The starting design is a nanobody (VHH) that lies against the strands and neighboring loops of its target, a DUF4288 domain-containing protein from an unclassified Xanthomonas. All structures and outcomes here come from calculation, not from binding measurements.

Target sequence: MPAYLYTVWFRDNAVDQCEQDHEWPACIEIVAPHAELAAAWGTALASDYARRHVGLTRLGQSIEALAAGPSGKLPLVQYGAPATDAEIGW

Starting nanobody: EVQLVESGGGLVQPGGSLRLSCAASDYIFSFLVMGWYRQAPGKGREFVAAIVSGGATIYADSVKGRFTISRDNSKNTVYLQMNSLRAEDTAVYYCAARGAGRGGPSYWGQGTQVTVSS

Modelled complex:
């Protein structure tokens, strides 16, 4: 089953805009049948994360295929599987 | 030692265009995310645009439809094409290379000034 890199940029409104962690990319690799499903699951994970971490605003997101498969350098989750904060690594 | 080097800044009229370039070493260019940030006087650095290792792009809402990030792997260079420039785009623009998560970019360029005067 294909793997995809999901990236979302967060703005943390609780962090001073002068701090480097005011805006940062969250990345996770998702195994899914298609890019659309991987993006949908990434969106679900990011929405749930932002709901649980007051002050986070999503700035934008992207999805891209991992032609060589999972990198081994980022957390890897399955489409549709619930994941904890430790498992997503954000 | 190779670093990130920005170029292409300058003075431009509102509605004008500029293309910024960021030359990087091979190992810096292989970072997961290459991006552009900007810093206006008296403000913090803010995210502008990013390009992820496979070519996917992400833009801040304030620049969507006006700015385009791209890269040329053969030249180890990232570009920011800035169109329809506005006074509020005036800032020092920084190229950065980073991984995922918090902690900020691993590498920053020295910055290039963009001034949009009305």
């Amino acid at each position: 089953m294909p793997a995809y890199l999901y990236t979302v940029w967060f703005r943390d409104n609780a962090v001073d805009q002068c701090e480097q962690d005011h805006e940062w990319p969250a990345c996770i690799e998702i195994v899914a049948p298609h890019a659309e499903l991987a993006a949908a699951w990434g969106t679900a994970l990011a929405s749930d994360y932002a709901r649980r971490h007051v002050g986070l605003t999503r700035l934008g997101q992207s999805i891209e295929a991992l032609a060589a498969g999972p990198s081994g350098k980022l957390p890897l989750v399955q489409y549709g599987a619930p994941a904890t904060d430790a498992e997503i690594g954000w | 030692e190779v670093q990130l080097v920005e170029s292409g800044g300058g003075l431009v009229q509102p509605g004008g265009s500029l293309r910024l370039s960021c030359a990087a070493s091979d190992y810096i260019f292989s970072f997961l995310v290459m991006g552009w940030y900007r810093q206006a006087p008296g403000k913090g650095r803010e995210f502008v645009a990013a390009i992820v290792s496979g070519g996917a792009t992400i833009y801040a809402d304030s620049v969507k439809g006006r700015f385009t990030i791209s890269r040329d792997n053969s030249k180890n260079t990232v570009y920011l094409q800035m169109n329809s420039l506005r006074a509020e785009d005036t800032a020092v623009y920084y190229c950065a290379a980073r991984g995922a998560g918090r902690g900020g970019p691993s590498y920053w360029g020295q910055g290039t000034q963009v001034t949009v005067s009305s």

Residues are numbered sequentially along each chain, not by an antibody scheme. Binder Y37, F47 and A50 gather around target W9. In CDR2, binder V52 and I58 rest against target T7, while the backbone of G54 and A56 hydrogen-bonds to target E64. CDR3 runs along target D21, W24, P25 and C27, and CDR1 also reaches C27 through binder L32. Each candidate is compared with the working design, the best found up to that point.

Binder G104, in CDR3, only grazes target Q20 and D21. What does G104L do?

Prediction: Computed binding is essentially unchanged, and the mutation is not kept. The leucine leans on target Q20, while binder R102 trades its packing against target D21 for a salt bridge to target D12. A hydrophobic group probably has little to gain beside this polar loop.

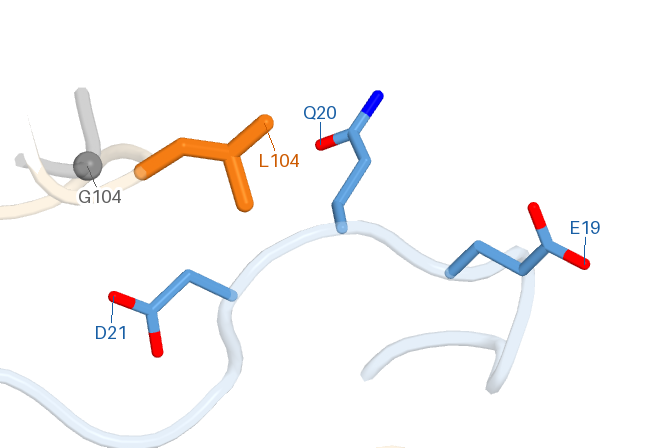
G104L beside target E19, Q20 and D21, with the old side chain gray, the new one orange and target residues blue. Only one of the repeated predictions is pictured each time, with dashes for its possible hydrogen bonds; only those that persist from model to model count as bonds in the text.

Next door, binder P105 brushes target Q20. How does P105A fare?

Prediction: The calculation shows no real preference, so proline stays. The alanine makes no lasting contact, though binder R98 gains hydrogen bonds to the backbone of target Q20 and E23, and the binder G104 backbone bonds to Q20. These additions bring no net predicted benefit.

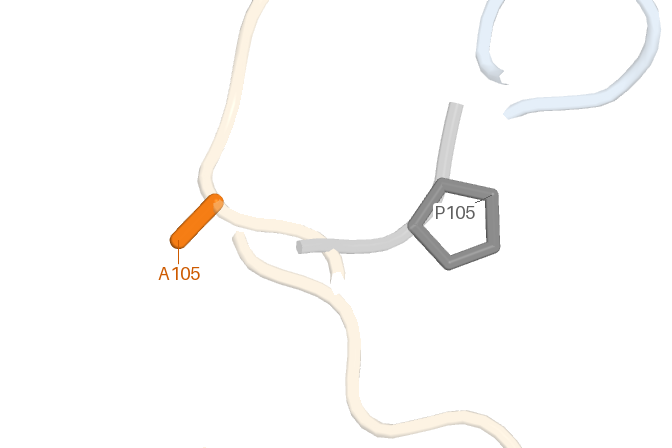
P105A, with the old binder overlaid on the new pose and no target residue near enough to draw.

Binder R98, in CDR3, rests against target P25. What follows from reversing its charge with R98E?

Prediction: The mutation is strongly disfavored by the calculation, which no longer places the binder reliably. Target D21 and E23 make this region acidic, so a glutamate is probably repelled where arginine is welcome.

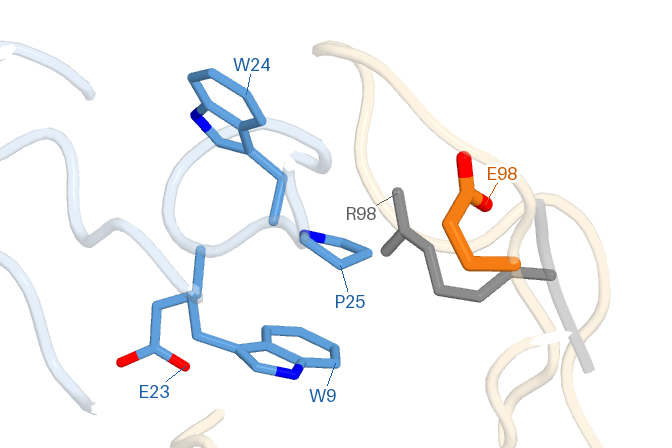
R98E with target W9, E23, W24 and P25.

Binder V52, in CDR2, sits against target T7 and E64. How does V52K compare?

Prediction: Predicted affinity falls, and the pose becomes uncertain. Lysine could in principle pair with target E64, but that carboxylate already bonds to the CDR2 backbone. A compact valine may fit this spot better than a long, charged chain.

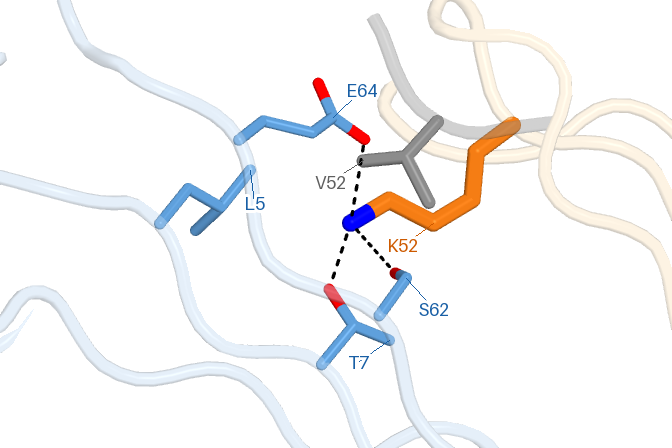
V52K with target L5, T7, S62 and E64.

In CDR3, binder G99 lightly touches target P25, and G101 forms a backbone-to-backbone hydrogen bond with it. What happens with G99P+G101N?

Prediction: The pair comes out ahead in the prediction and becomes the working design. Binder P99 remains in slight contact with target P25, while binder N101 keeps the backbone bond and adds a hydrogen bond to the backbone of target C27. Elsewhere, binder L32 meets target L5, binder V33 meets target P25, and the binder G55 backbone bonds to target E64. Replacing the glycines may steady the loop along the target strand, but neither mutation can be credited separately.

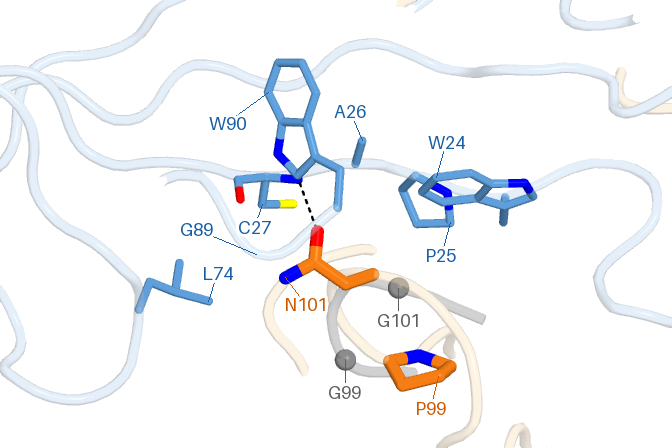
G99P+G101N with target W24, P25, A26, C27, L74, G89 and W90.

Binder F31, in CDR1, has no persistent contact with the target, whereas I58, in CDR2, lies across target T7, W9, G60, Q61 and S62. What is the effect of F31Y+I58S?

Prediction: Predicted binding stays about level, and the pair is not adopted. The tyrosine makes no regular contact either. The serine touches target Q61 and hydrogen-bonds to its backbone, which may partly replace the broader isoleucine contact. The two mutations could also be offsetting each other.

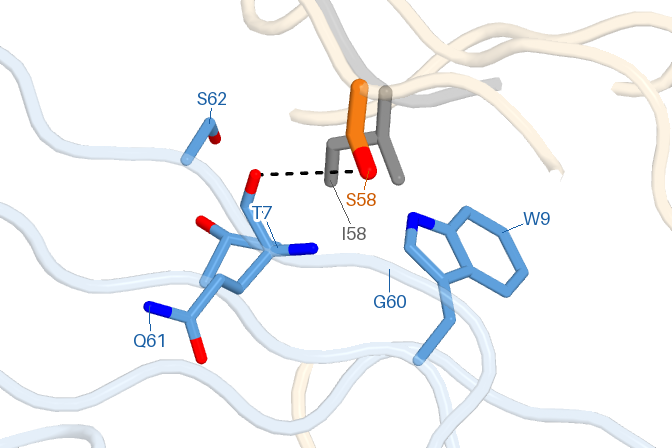
I58S with target T7, W9, G60, Q61 and S62.

What does I58S do alone, replacing that same isoleucine on the target strands?

Prediction: Predicted binding is much weaker, so isoleucine stays. Here the serine only skims target W9, G60, Q61 and S62, and target E64 loses its contact with binder V52 and its bond to the binder G55 backbone. The bulk of isoleucine probably helps seat the whole of CDR2.

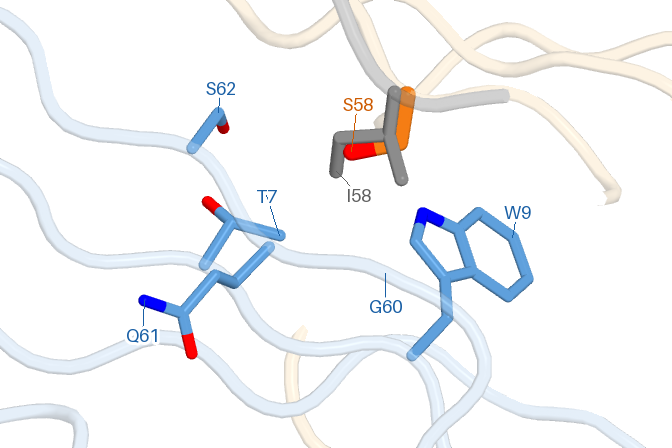
The single mutation I58S with target T7, W9, G60, Q61 and S62.

The backbone of binder G103, in CDR3, hydrogen-bonds to target D21. How does G103D turn out?

Prediction: It is computed to be favorable and joins the working design. The aspartate has no stable partner on the target, and backbone bonds from binder G44 to target Q17 and from binder G104 to target Q20 also disappear. The contacts do not explain the gain; an effect on loop shape is one possibility.

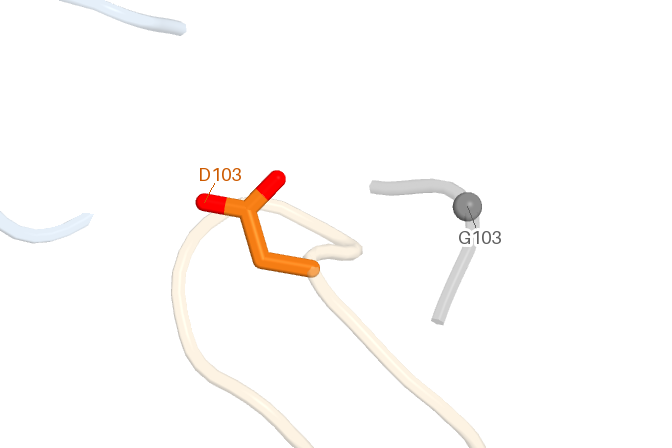
G103D, with the old binder overlaid on the new pose and no target residue within drawing range.

Binder F31 still makes no consistent contact with the target. What comes of F31Y by itself?

Prediction: Predicted affinity rises, and the tyrosine is carried forward alongside P99, N101 and D103. It does not engage the target, but binder R98 now lies against target W9. Any benefit of the added hydroxyl is presumably indirect.

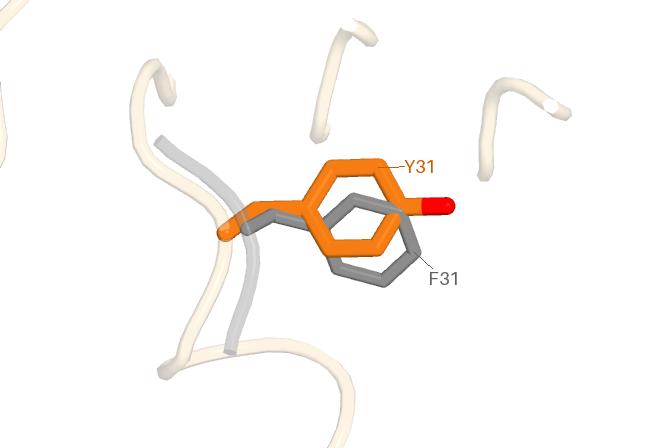
F31Y, with no target residue close enough to show.

Binder I58 now contacts target T7, G60, Q61 and S62. Binder R98 touches target W9 and P25, hydrogen-bonds to the backbone of Q20 and E23, and forms a salt bridge with D21. What does I58S+R98E do?

Prediction: This candidate comes out far behind in the prediction, with no dependable pose, and is dropped. It probably weakens both the CDR2 packing and the CDR3 polar network, although their shares cannot be separated here.

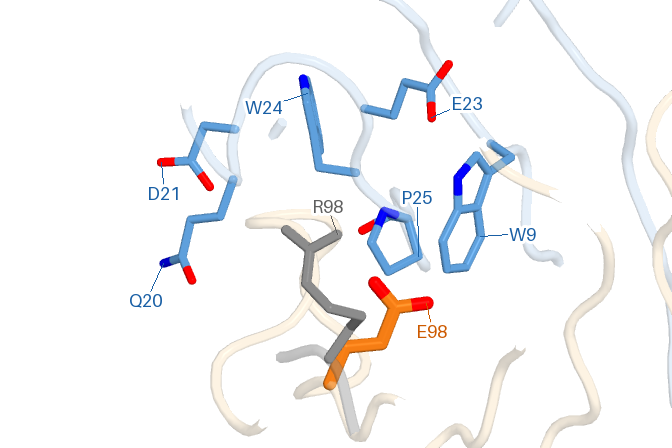
R98E with target W9, Q20, D21, E23, W24 and P25, the variant superimposed on the earlier design's pose.

With binder R98 making those same contacts, how does R98E alone compare?

Prediction: It is disfavored by the calculation, and arginine remains. The glutamate still rests against target W9 and P25, but the hydrogen bonds and salt bridge are gone. Its carbon chain can apparently supply some packing, while its carboxylate can neither donate bonds to backbone carbonyls nor pair with target D21.

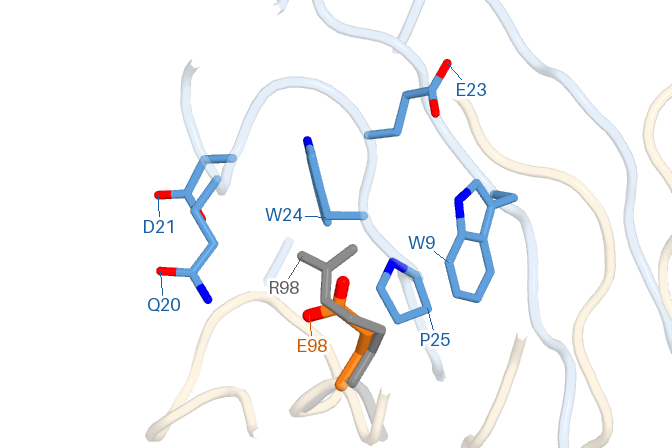
The single mutation R98E with target W9, Q20, D21, E23, W24 and P25.

What about I58S alone in this working design, where the isoleucine covers target T7 and G60 through S62?

Prediction: Predicted affinity falls sharply, and no trustworthy pose emerges. Binder Y31 is present, so tyrosine is no general remedy for the serine. The earlier level result with F31Y+I58S seems to depend on that particular background or pose.

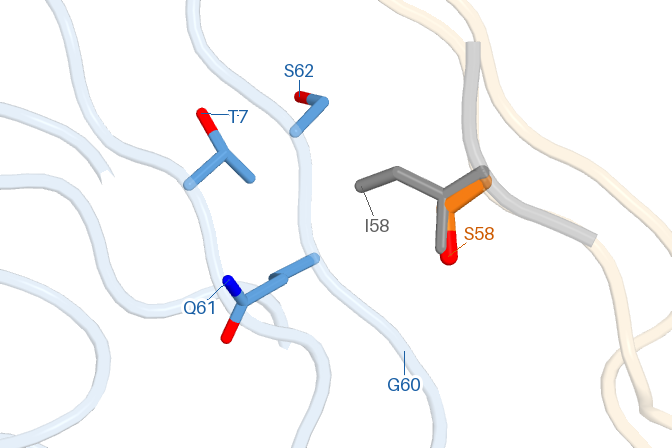
I58S with target T7, G60, Q61 and S62, the variant superimposed on the earlier design's pose.

I58Y+R98L puts an aromatic ring where isoleucine meets the target strands, and leucine where arginine bonds to the target's acidic loop. What results?

Prediction: The combination is computed to be highly unfavorable and is set aside. The binder shifts: its Y58 touches target T7 and W9 and hydrogen-bonds to S62, while its L98 retains only target P25. Binder V33 and Y37 leave target W9, and binder L32 leaves target C27. New contacts with target Q20, K73 and L74 do not compensate. The ring may be too bulky, and leucine cannot make arginine's polar bonds, but either mutation could be responsible.

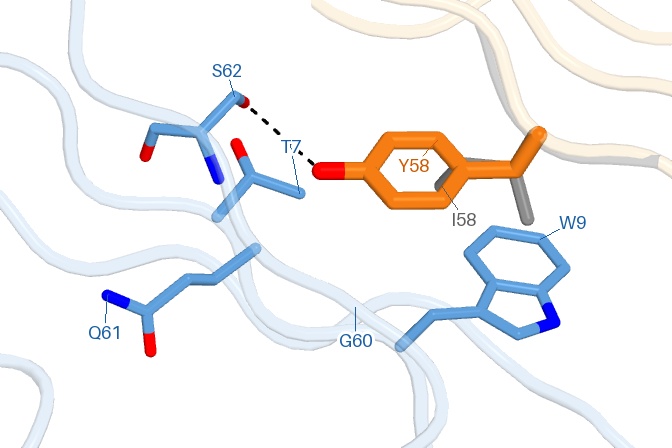
I58Y with target T7, W9, G60, Q61 and S62, the old binder overlaid on the new pose.

R98E+D103G replaces the arginine paired with target D21 and restores glycine at binder D103, which has no regular target partner. Where does it land?

Prediction: Predicted binding is far weaker, and the working design stands. Binder E98 keeps only the packing against target W9 and P25, and the glycine makes no lasting contact. The drop exceeds that for R98E alone, consistent with an indirect contribution from binder D103.

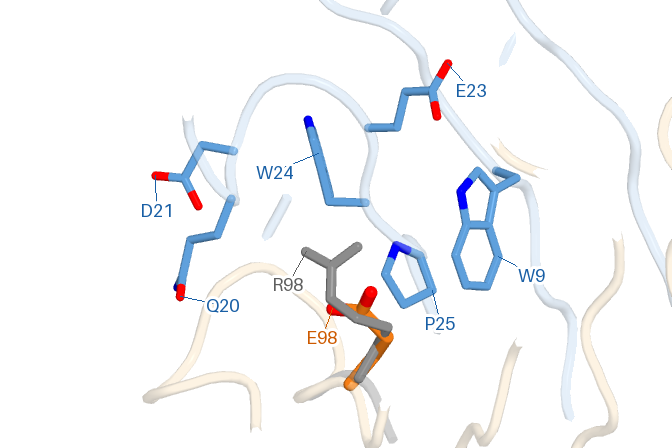
R98E from the R98E+D103G candidate, with target W9, Q20, D21, E23, W24 and P25.

I58S+P105A changes the isoleucine lying on target T7 and G60 through S62, plus a proline now without a persistent target contact. How does it fare?

Prediction: The calculation strongly disfavors it, so neither mutation is kept. The new serine touches target W9 and bonds to E23, while the alanine stays unengaged. Binder S53 gains a bond to target E64, but binder G55 loses its own; binder F47 parts from target L59, and binder R98 from target W9. As with I58S alone, lost bulk probably unsettles the interface.

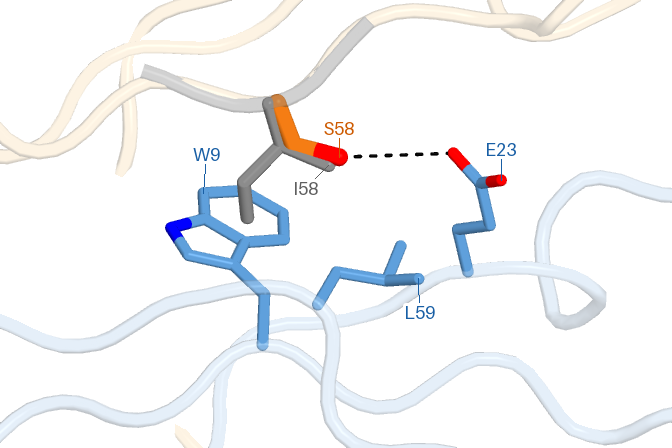
I58S with target W9, E23 and L59, the old binder overlaid on the new pose.

R98E+P105A combines a change to that unengaged proline with replacement of the arginine bonded to target Q20, D21 and E23. What is the outcome?

Prediction: Predicted affinity falls steeply, and the pair is not retained. Binder E98 again keeps only target W9 and P25, and the alanine finds no partner. Binder S53 bonds to target E64, but binder S106 loses its bond to target Q20. The decline is larger than for R98E alone, so proline may matter more once the arginine's bonds are gone.

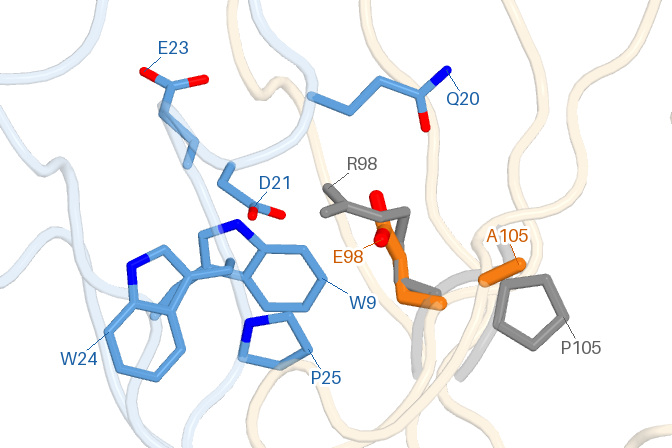
R98E+P105A with target W9, Q20, D21, E23, W24 and P25.

The best design overall carries F31Y+G99P+G101N+G103D. It comes out far ahead of the start in the prediction, with a confidently modelled interface.

Final nanobody: EVQLVESGGGLVQPGGSLRLSCAASDYIFSYLVMGWYRQAPGKGREFVAAIVSGGATIYADSVKGRFTISRDNSKNTVYLQMNSLRAEDTAVYYCAARPANRDGPSYWGQGTQVTVSS

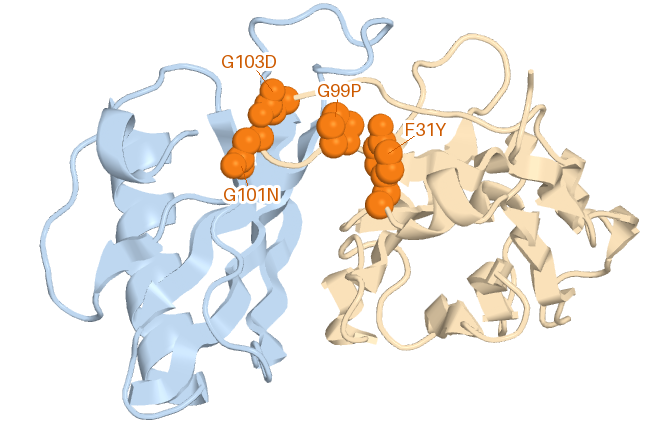
The final complex, with the target pale blue, the binder pale orange and the side chains that differ from the start as orange spheres.

The predictions favor a binder that surrounds target W9 with hydrophobic and aromatic side chains, here V33, Y37, F47 and A50. On the neighboring target strands, they prefer branched nonpolar residues at binder positions 52 and 58, with the CDR2 backbone bonded to target E64. At binder position 98 they favor arginine, which combines packing against target W9 and P25 with polar bonds to target Q20, D21 and E23. Binder P99 and N101 are favored as a pair along target P25 to C27, and binder Y31 and D103 help without direct contact.

The calculations argue against glutamate at binder position 98, lysine at 52, the I58Y+R98L combination and, in nearly every background tried, serine at 58. Leucine at 104 or alanine at 105 alone offers no predicted advantage.